# Fitting a minibinder to a DUF7344 protein from Natrinema

A protein surface that mixes oily side chains with charged ones poses two problems at once. A binder has to cover the nonpolar groups closely, while leaving the nearby charges either a partner or access to water. The site here, on a DUF7344 domain-containing protein from Natrinema, was such a surface: mostly helical, with leucine, valine and phenylalanine alongside aspartate and arginine.

Target sequence: MGGDRAELDPFALSSAVDDRPVDDVFRLLASPTARATIVYCHQQPSPAVEELADVIAGVAASADGTIASPADRDRIRIQLYHETLPRLEDMGLLAFDRESGDVTETSIPESILDCLRAVE

The starting design was a 73-residue minibinder with three helices: MPRRRKLTPEERRRLSEKFWPIFIKLYELVEKGKASEESFIEFLEGLIEDAGVDPEDAKDLAKELYRKLKEAR

Folding the sequences together gives this model.
């Protein structure tokens, strides 16, 4: 019954909806910064925000065929601090300590991870 | 690696087959009125973009897959 038992279980995601609106979940997961944060925190459970900003900026630059600038990293860091991490924390997916800049995975439902694992 | 402007027909088929089992299960949430079409399509688009697809092609494929999900369910 738990949300982390099946490979992909729409009822597990639907159970998360009972606690949170599915539209909010889908809109959150439509953000490339949010998806990258979830994936990275699952692989590296306690990154600093600066580490996240570097990784996300690098992935975005690589996708565009460019190299991330310090300004790109700073823009991502601001987005993480003020939008992405607060939203993920509000959804219960991670804990974000604004003063230390540390991010700790709390509980990422397997249904969300299964959706994100569908990409290579 | 730079994103492509256009999917080849083979890439389009491969991605459709990859995403189909997951998306048909998640489409149940839209059918039950628990999620809007807009938010679901935006999510599909995002996942396809993560597979290295150009944003315009991802949008087109997401809309096509959504249409097919409606027909197949």
């Amino acid at each position: 019954m738990g949300g982390d038992r099946a490979e992909l279980d729409p009822f597990a995601l639907s159970s998360a909806v009972d606690d949170r609106p599915v539209d909010d979940v889908f809109r959150l997961l439509a953000s490339p910064t949010a998806r990258a944060t979830i994936v990275y925190c699952h692989q590296q459970p306690s990154p600093a925000v600066e580490e996240l900003a570097d990784v996300i900026a690098g992935v975005a630059a690589s996708a565009d065929g460019t190299i991330a600038s310090p300004a790109d990293r700073d823009r991502i860091r601001i987005q993480l601090y003020h939008e992405t991490l607060p939203r993920l924390e509000d959804m219960g997916l991670l804990a974000f300590d604004r003063e230390s800049g540390d991010v700790t995975e709390t509980s990422i439902p397997e249904s969300i991870l299964d959706c994100l694992r569908a990409v290579e | 690696m730079p994103r492509r402007r256009k999917l080849t027909p083979e890439e389009r088929r491969r991605l459709s087959e990859k995403f189909w089992p997951i998306f048909i299960k998640l489409y149940e949430l839209v059918e039950k009125g628990k999620a809007s079409e807009e938010s679901f399509i935006e999510f599909l688009e995002g996942l396809i973009e993560d597979a290295g697809v150009d944003p315009e092609d991802a949008k087109d494929l997401a809309k096509e897959l959504y249409r097919k999900l409606k027909e197949a369910r």

All structures and binding effects described here were computed, not measured in a laboratory. Every mutation was in the binder, and each candidate was made from, and compared with, the best design so far.

## K34H

The K34H candidate's predicted grip on the target was no tighter or looser than before. The loop lysine had only grazed the target's S14, V22 and D23. Histidine rested against target F11, but binder I22 lost touch with target L8, and the mutation was not kept.

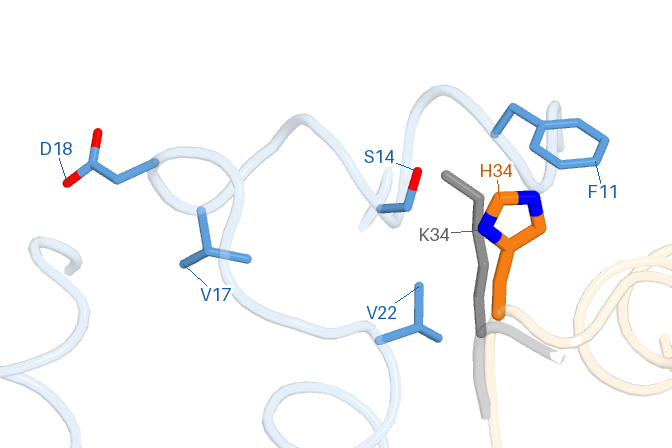
K34H near target F11, S14 and V22, with the old side chain in gray, the new one in orange and target residues in blue. Throughout, dashed lines are the polar contacts of just the one model drawn; only those that persist from model to model count as bonds in the text.

## L47Y

Computed binding strength for L47Y seemed level with that of the best design so far. This leucine in the binder's second helix lay against target V119. Tyrosine reached target R35 as well, but the wider contact brought no clear benefit, so leucine stayed.

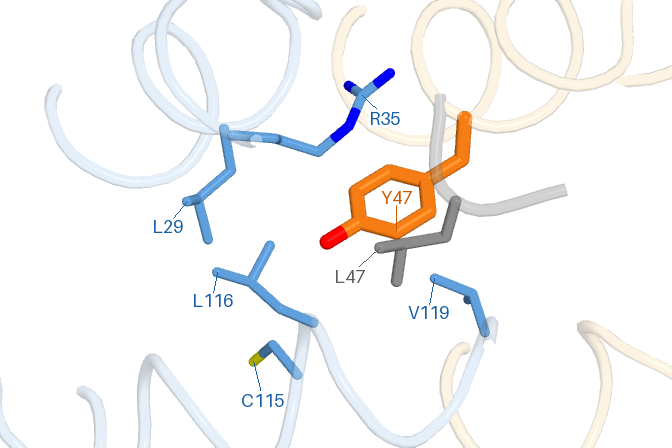
L47Y beside target R35 and V119.

## F40R

Given F40R, the candidate was expected to bind less well than the best design so far. The second-helix phenylalanine had leaned on target F26, and with arginine the complex could not be modelled reliably. A charged group was probably a poor substitute in this aromatic pairing.

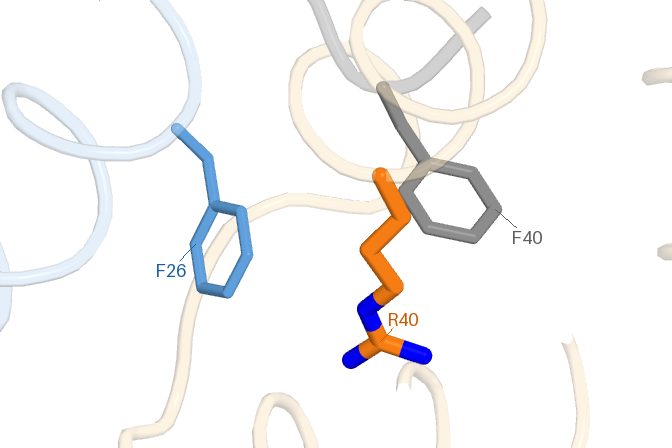
F40R with target F26.

## A35Y

The modelled grip loosened with A35Y. The loop alanine had nestled against target V22 and F26, whereas the tyrosine candidate found no convincing placement. There may have been room for a methyl group but not a ring.

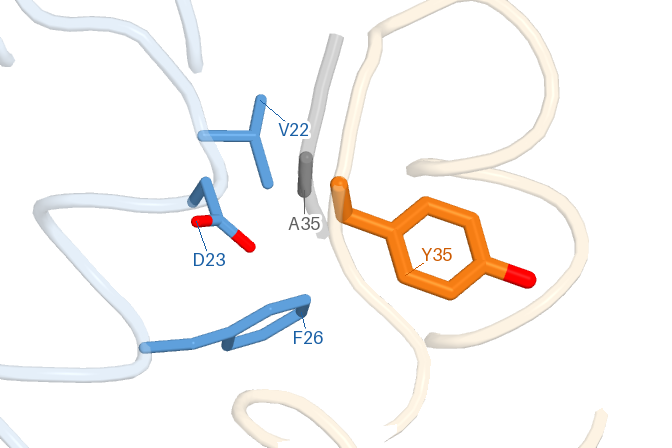
A35Y next to target V22, D23 and F26.

## L47I

Predicted binding strength for L47I was far higher than for the best design so far, and the mutation was carried forward. Isoleucine kept leucine's contact with target V119 and added R35. Tyrosine had touched the same residues without benefit, so the partners alone did not explain the gain. Perhaps isoleucine's compact shape, branched close to the backbone, fitted better.

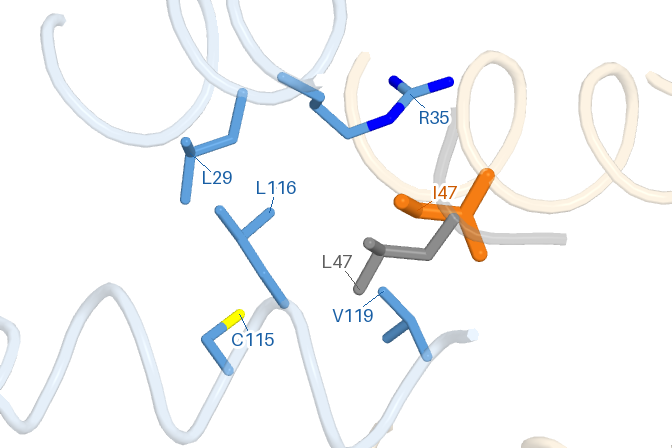
L47I among target L29, R35 and V119.

## K34E

With K34E, the candidate was expected to surpass the best design so far in binding, and it took over. Lysine had brushed target V22, and glutamate made only glancing contact with target S14, V22 and D23. Elsewhere, binder L29 settled against target V22. That adjustment may have helped, though the mutated residue's own contacts explained little.

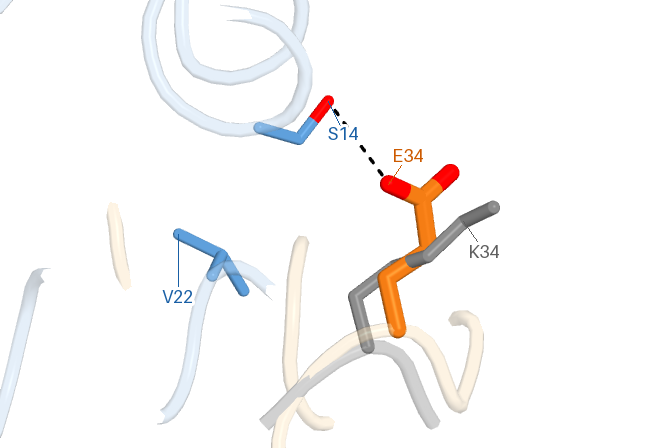
K34E near target S14 and V22.

## L29Y

L29Y left the predicted grip much looser. In the binder's first helix, this leucine had covered target P10, V22 and F26. Tyrosine hydrogen-bonded to the backbone of target F11 but gave up F26. Binder K18 gained a hydrogen bond, while binder K25 lost its bond to target A6 and binder E42 its salt bridge to target R27. The larger ring seemed to unsettle the surrounding fit.

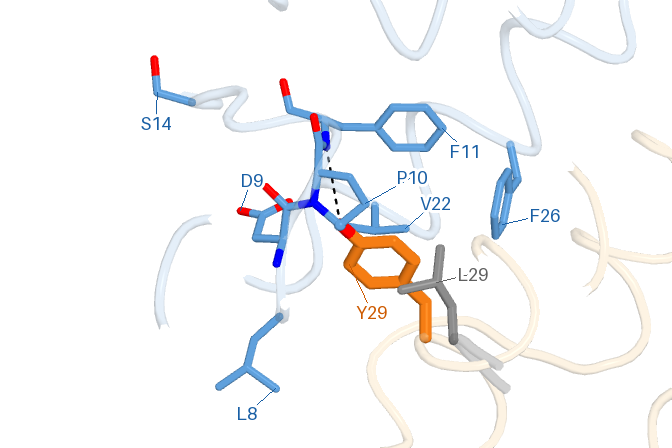
L29Y with target P10, F11, V22 and F26.

## S39K

Computed binding strength fell with S39K. The second-helix serine had hydrogen-bonded to target D23 and touched target R27. Lysine still lay against both but made no such bond, and the salt bridge from binder E42 to R27 disappeared. A short hydroxyl apparently served the aspartate better than a long, positive side chain beside an arginine.

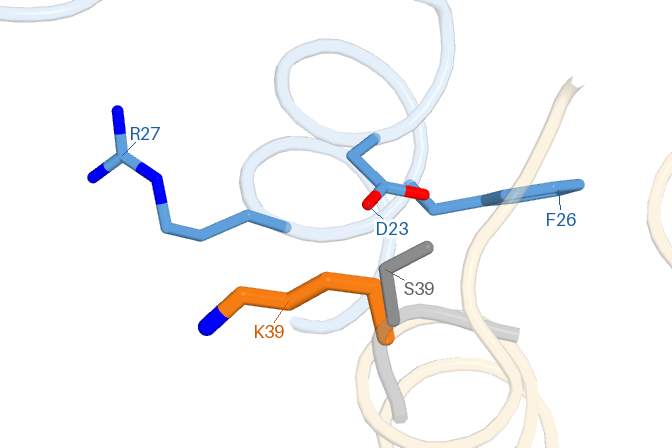
S39K beside target D23 and R27.

## S36T

Given S36T, the candidate was expected to equal the best design so far in binding. Both serine and threonine held target D23 from the binder's loop through backbone and side-chain hydrogen bonds. Threonine added some packing against D23 to little effect, and serine remained.

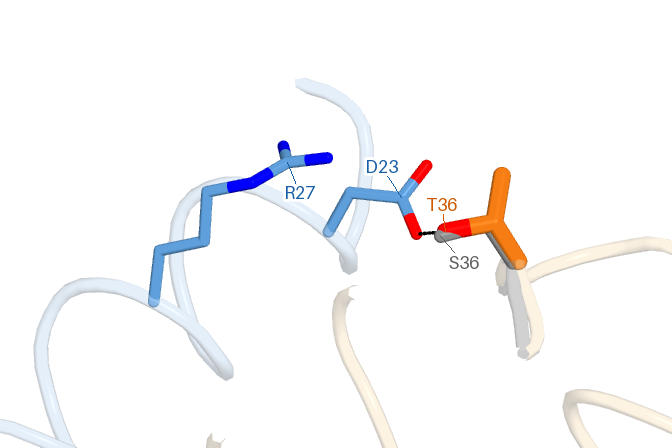
S36T with target D23 and R27.

## P2N/I47W

The P2N/I47W candidate's modelled grip was far looser than before. Asparagine lost proline's faint contact with target D64. Tryptophan kept isoleucine's partners, target R35 and V119, reached C115 and L116, and hydrogen-bonded to the target's L29 backbone. Meanwhile, binder K25 let go of target A6, and binder L29 of target F26. The bulky ring may have displaced the first helix, but neither mutation was tested alone.

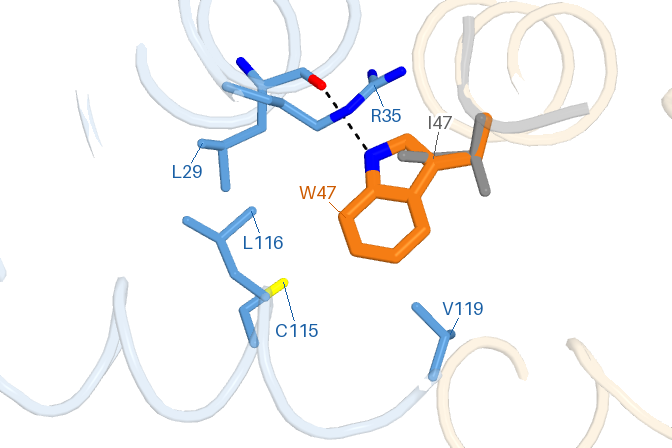
I47W among target L29, R35, C115, L116 and V119.

## K25D

Predicted binding strength for K25D was far below that of the best design so far. Lysine had reached from the first helix to the backbone of target A6. Aspartate instead bonded to the backbone of target L8 and packed against that residue, while binder L29 lost target V22. Lysine's length and positive charge plausibly suited this acidic stretch of the target better.

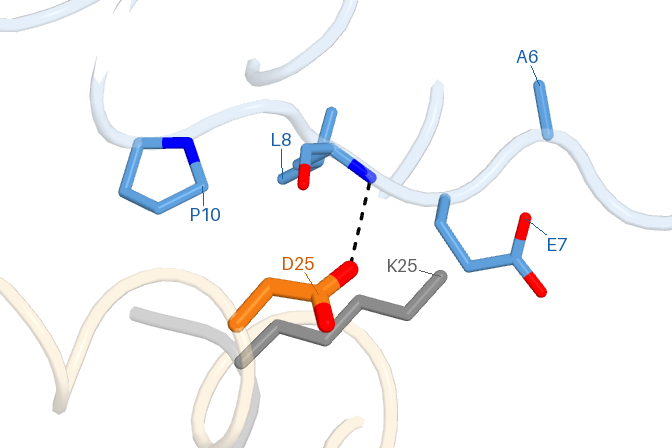
K25D near target A6, E7 and L8.

## L26D

With L26D, the candidate was expected to fall far short of the best design so far in binding. The first-helix leucine had touched target L8 and F26, and aspartate kept only F26. Binder I22, K25 and L29 also lost their respective contacts with target L8, A6 and P10. Placing a carboxylate among nonpolar groups probably cost it favorable contact with water.

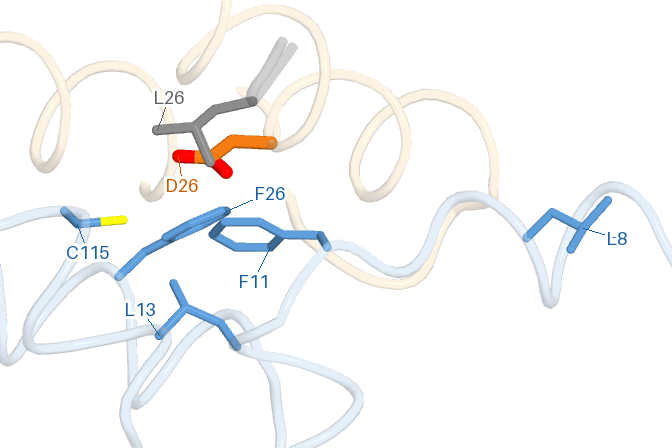
L26D with target L8, F11 and F26.

## F43E

The computed grip was much weaker with F43E. From the second helix, phenylalanine had spanned the target's F26, L29 and C115. Glutamate yielded no trustworthy arrangement of the complex, consistent with a charge being unwelcome in that oily patch.

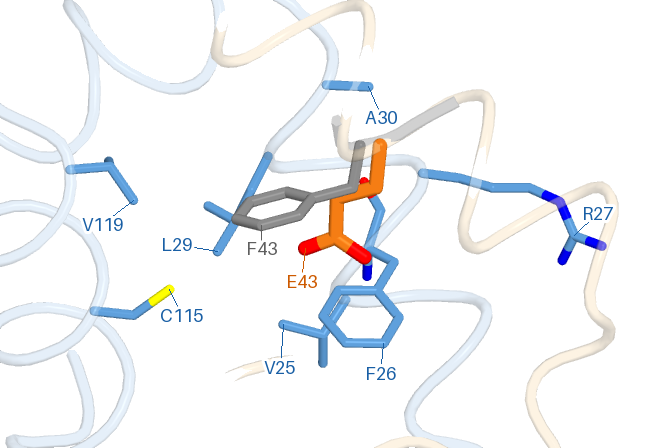
F43E, laid onto the earlier design's pose, with target F26, L29 and C115.

## M1S/D50Q

Predicted binding strength rose with M1S/D50Q, and both mutations were kept. Serine dropped methionine's contact with target T66. In the second helix, glutamine replaced aspartate's salt bridge to target R35 with a hydrogen bond, while still packing against it. A neutral partner thus appeared acceptable to this arginine, although the gain could not be assigned to either mutation.

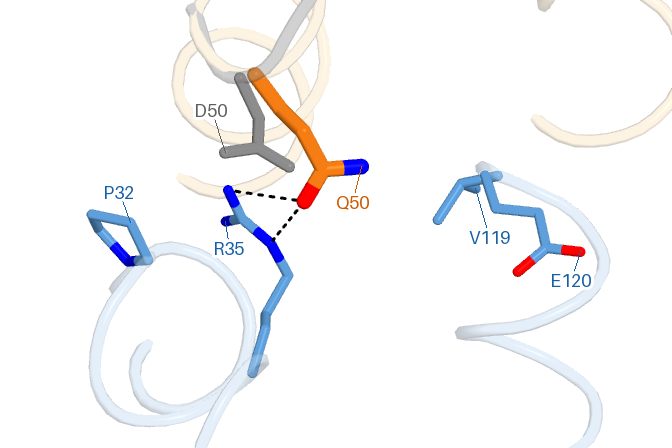
D50Q near target R35, V119 and E120.

## S36T on the updated design

Given S36T on this background, the candidate was expected to match the best design so far in binding. Threonine again preserved serine's hydrogen bonds to target D23 and added packing there. The shared hydroxyl seemed to be what counted, and serine was retained.

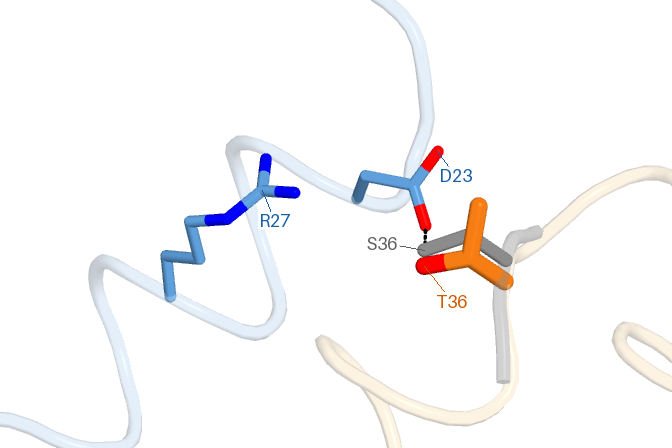
S36T beside target D23 and R27.

## I24S/K68R

The predicted grip of I24S/K68R was essentially unchanged, and the pair was set aside. Neither position, in the first and third helices respectively, held a lasting target contact before or after. New contacts elsewhere, including a salt bridge from binder R4 to target D64, brought no evident advantage.

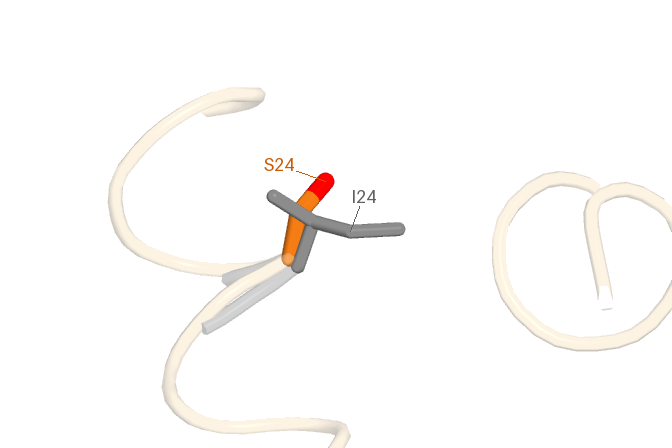
I24S, with no target residue close enough to be drawn.

## L29Y/S36T

Modelled binding strength for L29Y/S36T was lower than for the best design so far. Tyrosine kept target V22 and F26 but exchanged P10 for F11 and L13, bonding to both backbones. Binder L26 lost target L8, while threonine maintained the bonds to target D23. Since S36T alone had made little difference, tyrosine was the likely cause.

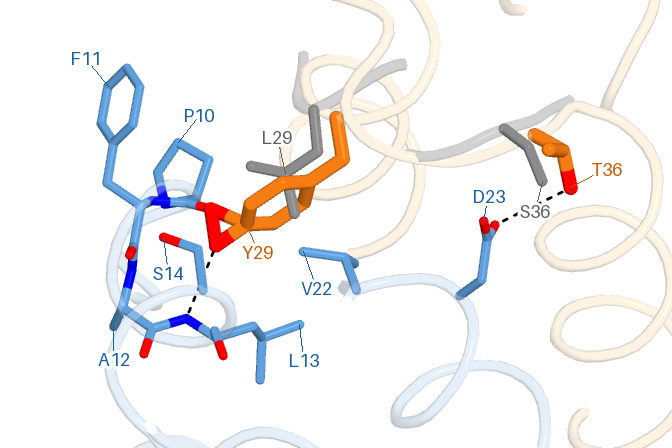
L29Y/S36T with target P10, F11, L13, V22 and D23.

## L29Y/Q50D

Given L29Y/Q50D, the candidate was expected to bind far less well than the best design so far. Of leucine's partners, tyrosine retained only target V22. Aspartate restored the salt bridge to target R35 and touched target V119, but the binder shifted, losing contacts with target L8 and R27. The result fitted tyrosine's earlier showing, though aspartate's share remained unknown.

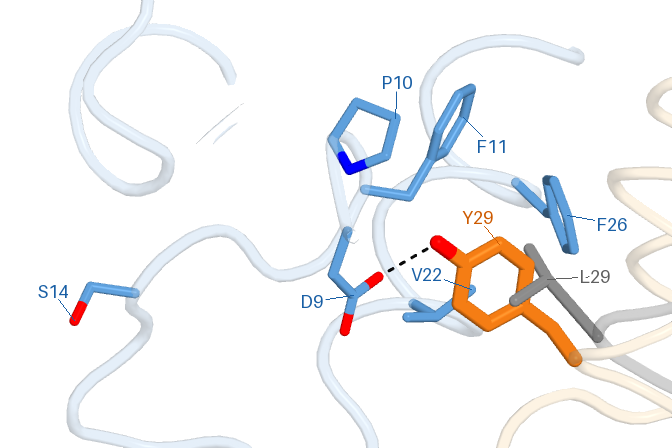
L29Y near target P10, V22 and F26.

## G46D

G46D made the predicted grip far looser. This second-helix glycine had hydrogen-bonded to target R35 through its backbone. Aspartate might have been expected to pair with the arginine, yet no dependable binding geometry emerged. The close backbone approach probably left too little space for it.

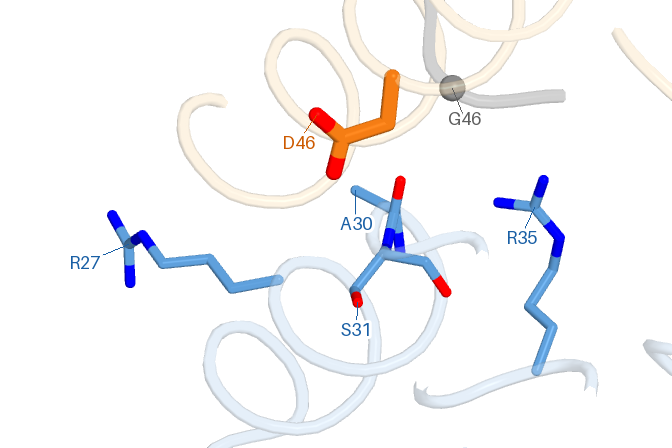
G46D, laid onto the earlier design's pose, with target R27, A30, S31 and R35.

## The best design

The best design overall carried M1S/K34E/L47I/D50Q. It was predicted to bind far better than the starting design, with a confidently modelled interface in which binder E34 hydrogen-bonded to target S14.

Final sequence: SPRRRKLTPEERRRLSEKFWPIFIKLYELVEKGEASEESFIEFLEGIIEQAGVDPEDAKDLAKELYRKLKEAR

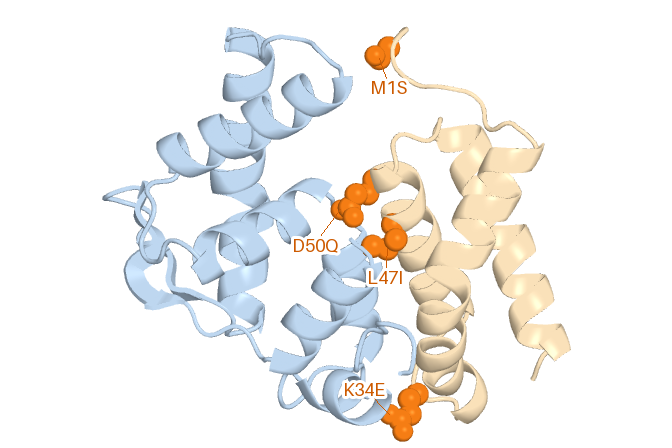
The whole final complex, with the target in pale blue, the binder in pale orange and side chains that differ from the start as orange spheres.

## What this target wants

The predictions favored a nonpolar center around target F26, covered by binder L26, L29, F40 and F43. Binder F19 and I22 extended that cover to target V119, where binder position 47 did best with isoleucine. Small residues suited the close approaches at binder A35 and G46.

Around this center, the models favored well-placed polar groups: serine or threonine at binder position 36 and serine at 39 for target D23, lysine at 25 for the target's A6 backbone, and glutamate at 34. Binder E42 paired with target R27 but was never varied, and binder Q50 met target R35 but was only changed alongside other mutations.

The predictions argued against aspartate at binder positions 25, 26 and 46, arginine at 40, glutamate at 43, lysine at 39, and tyrosine at 29 or 35. Extra contacts from a large ring did not improve predicted binding, and they often came at the expense of contacts nearby.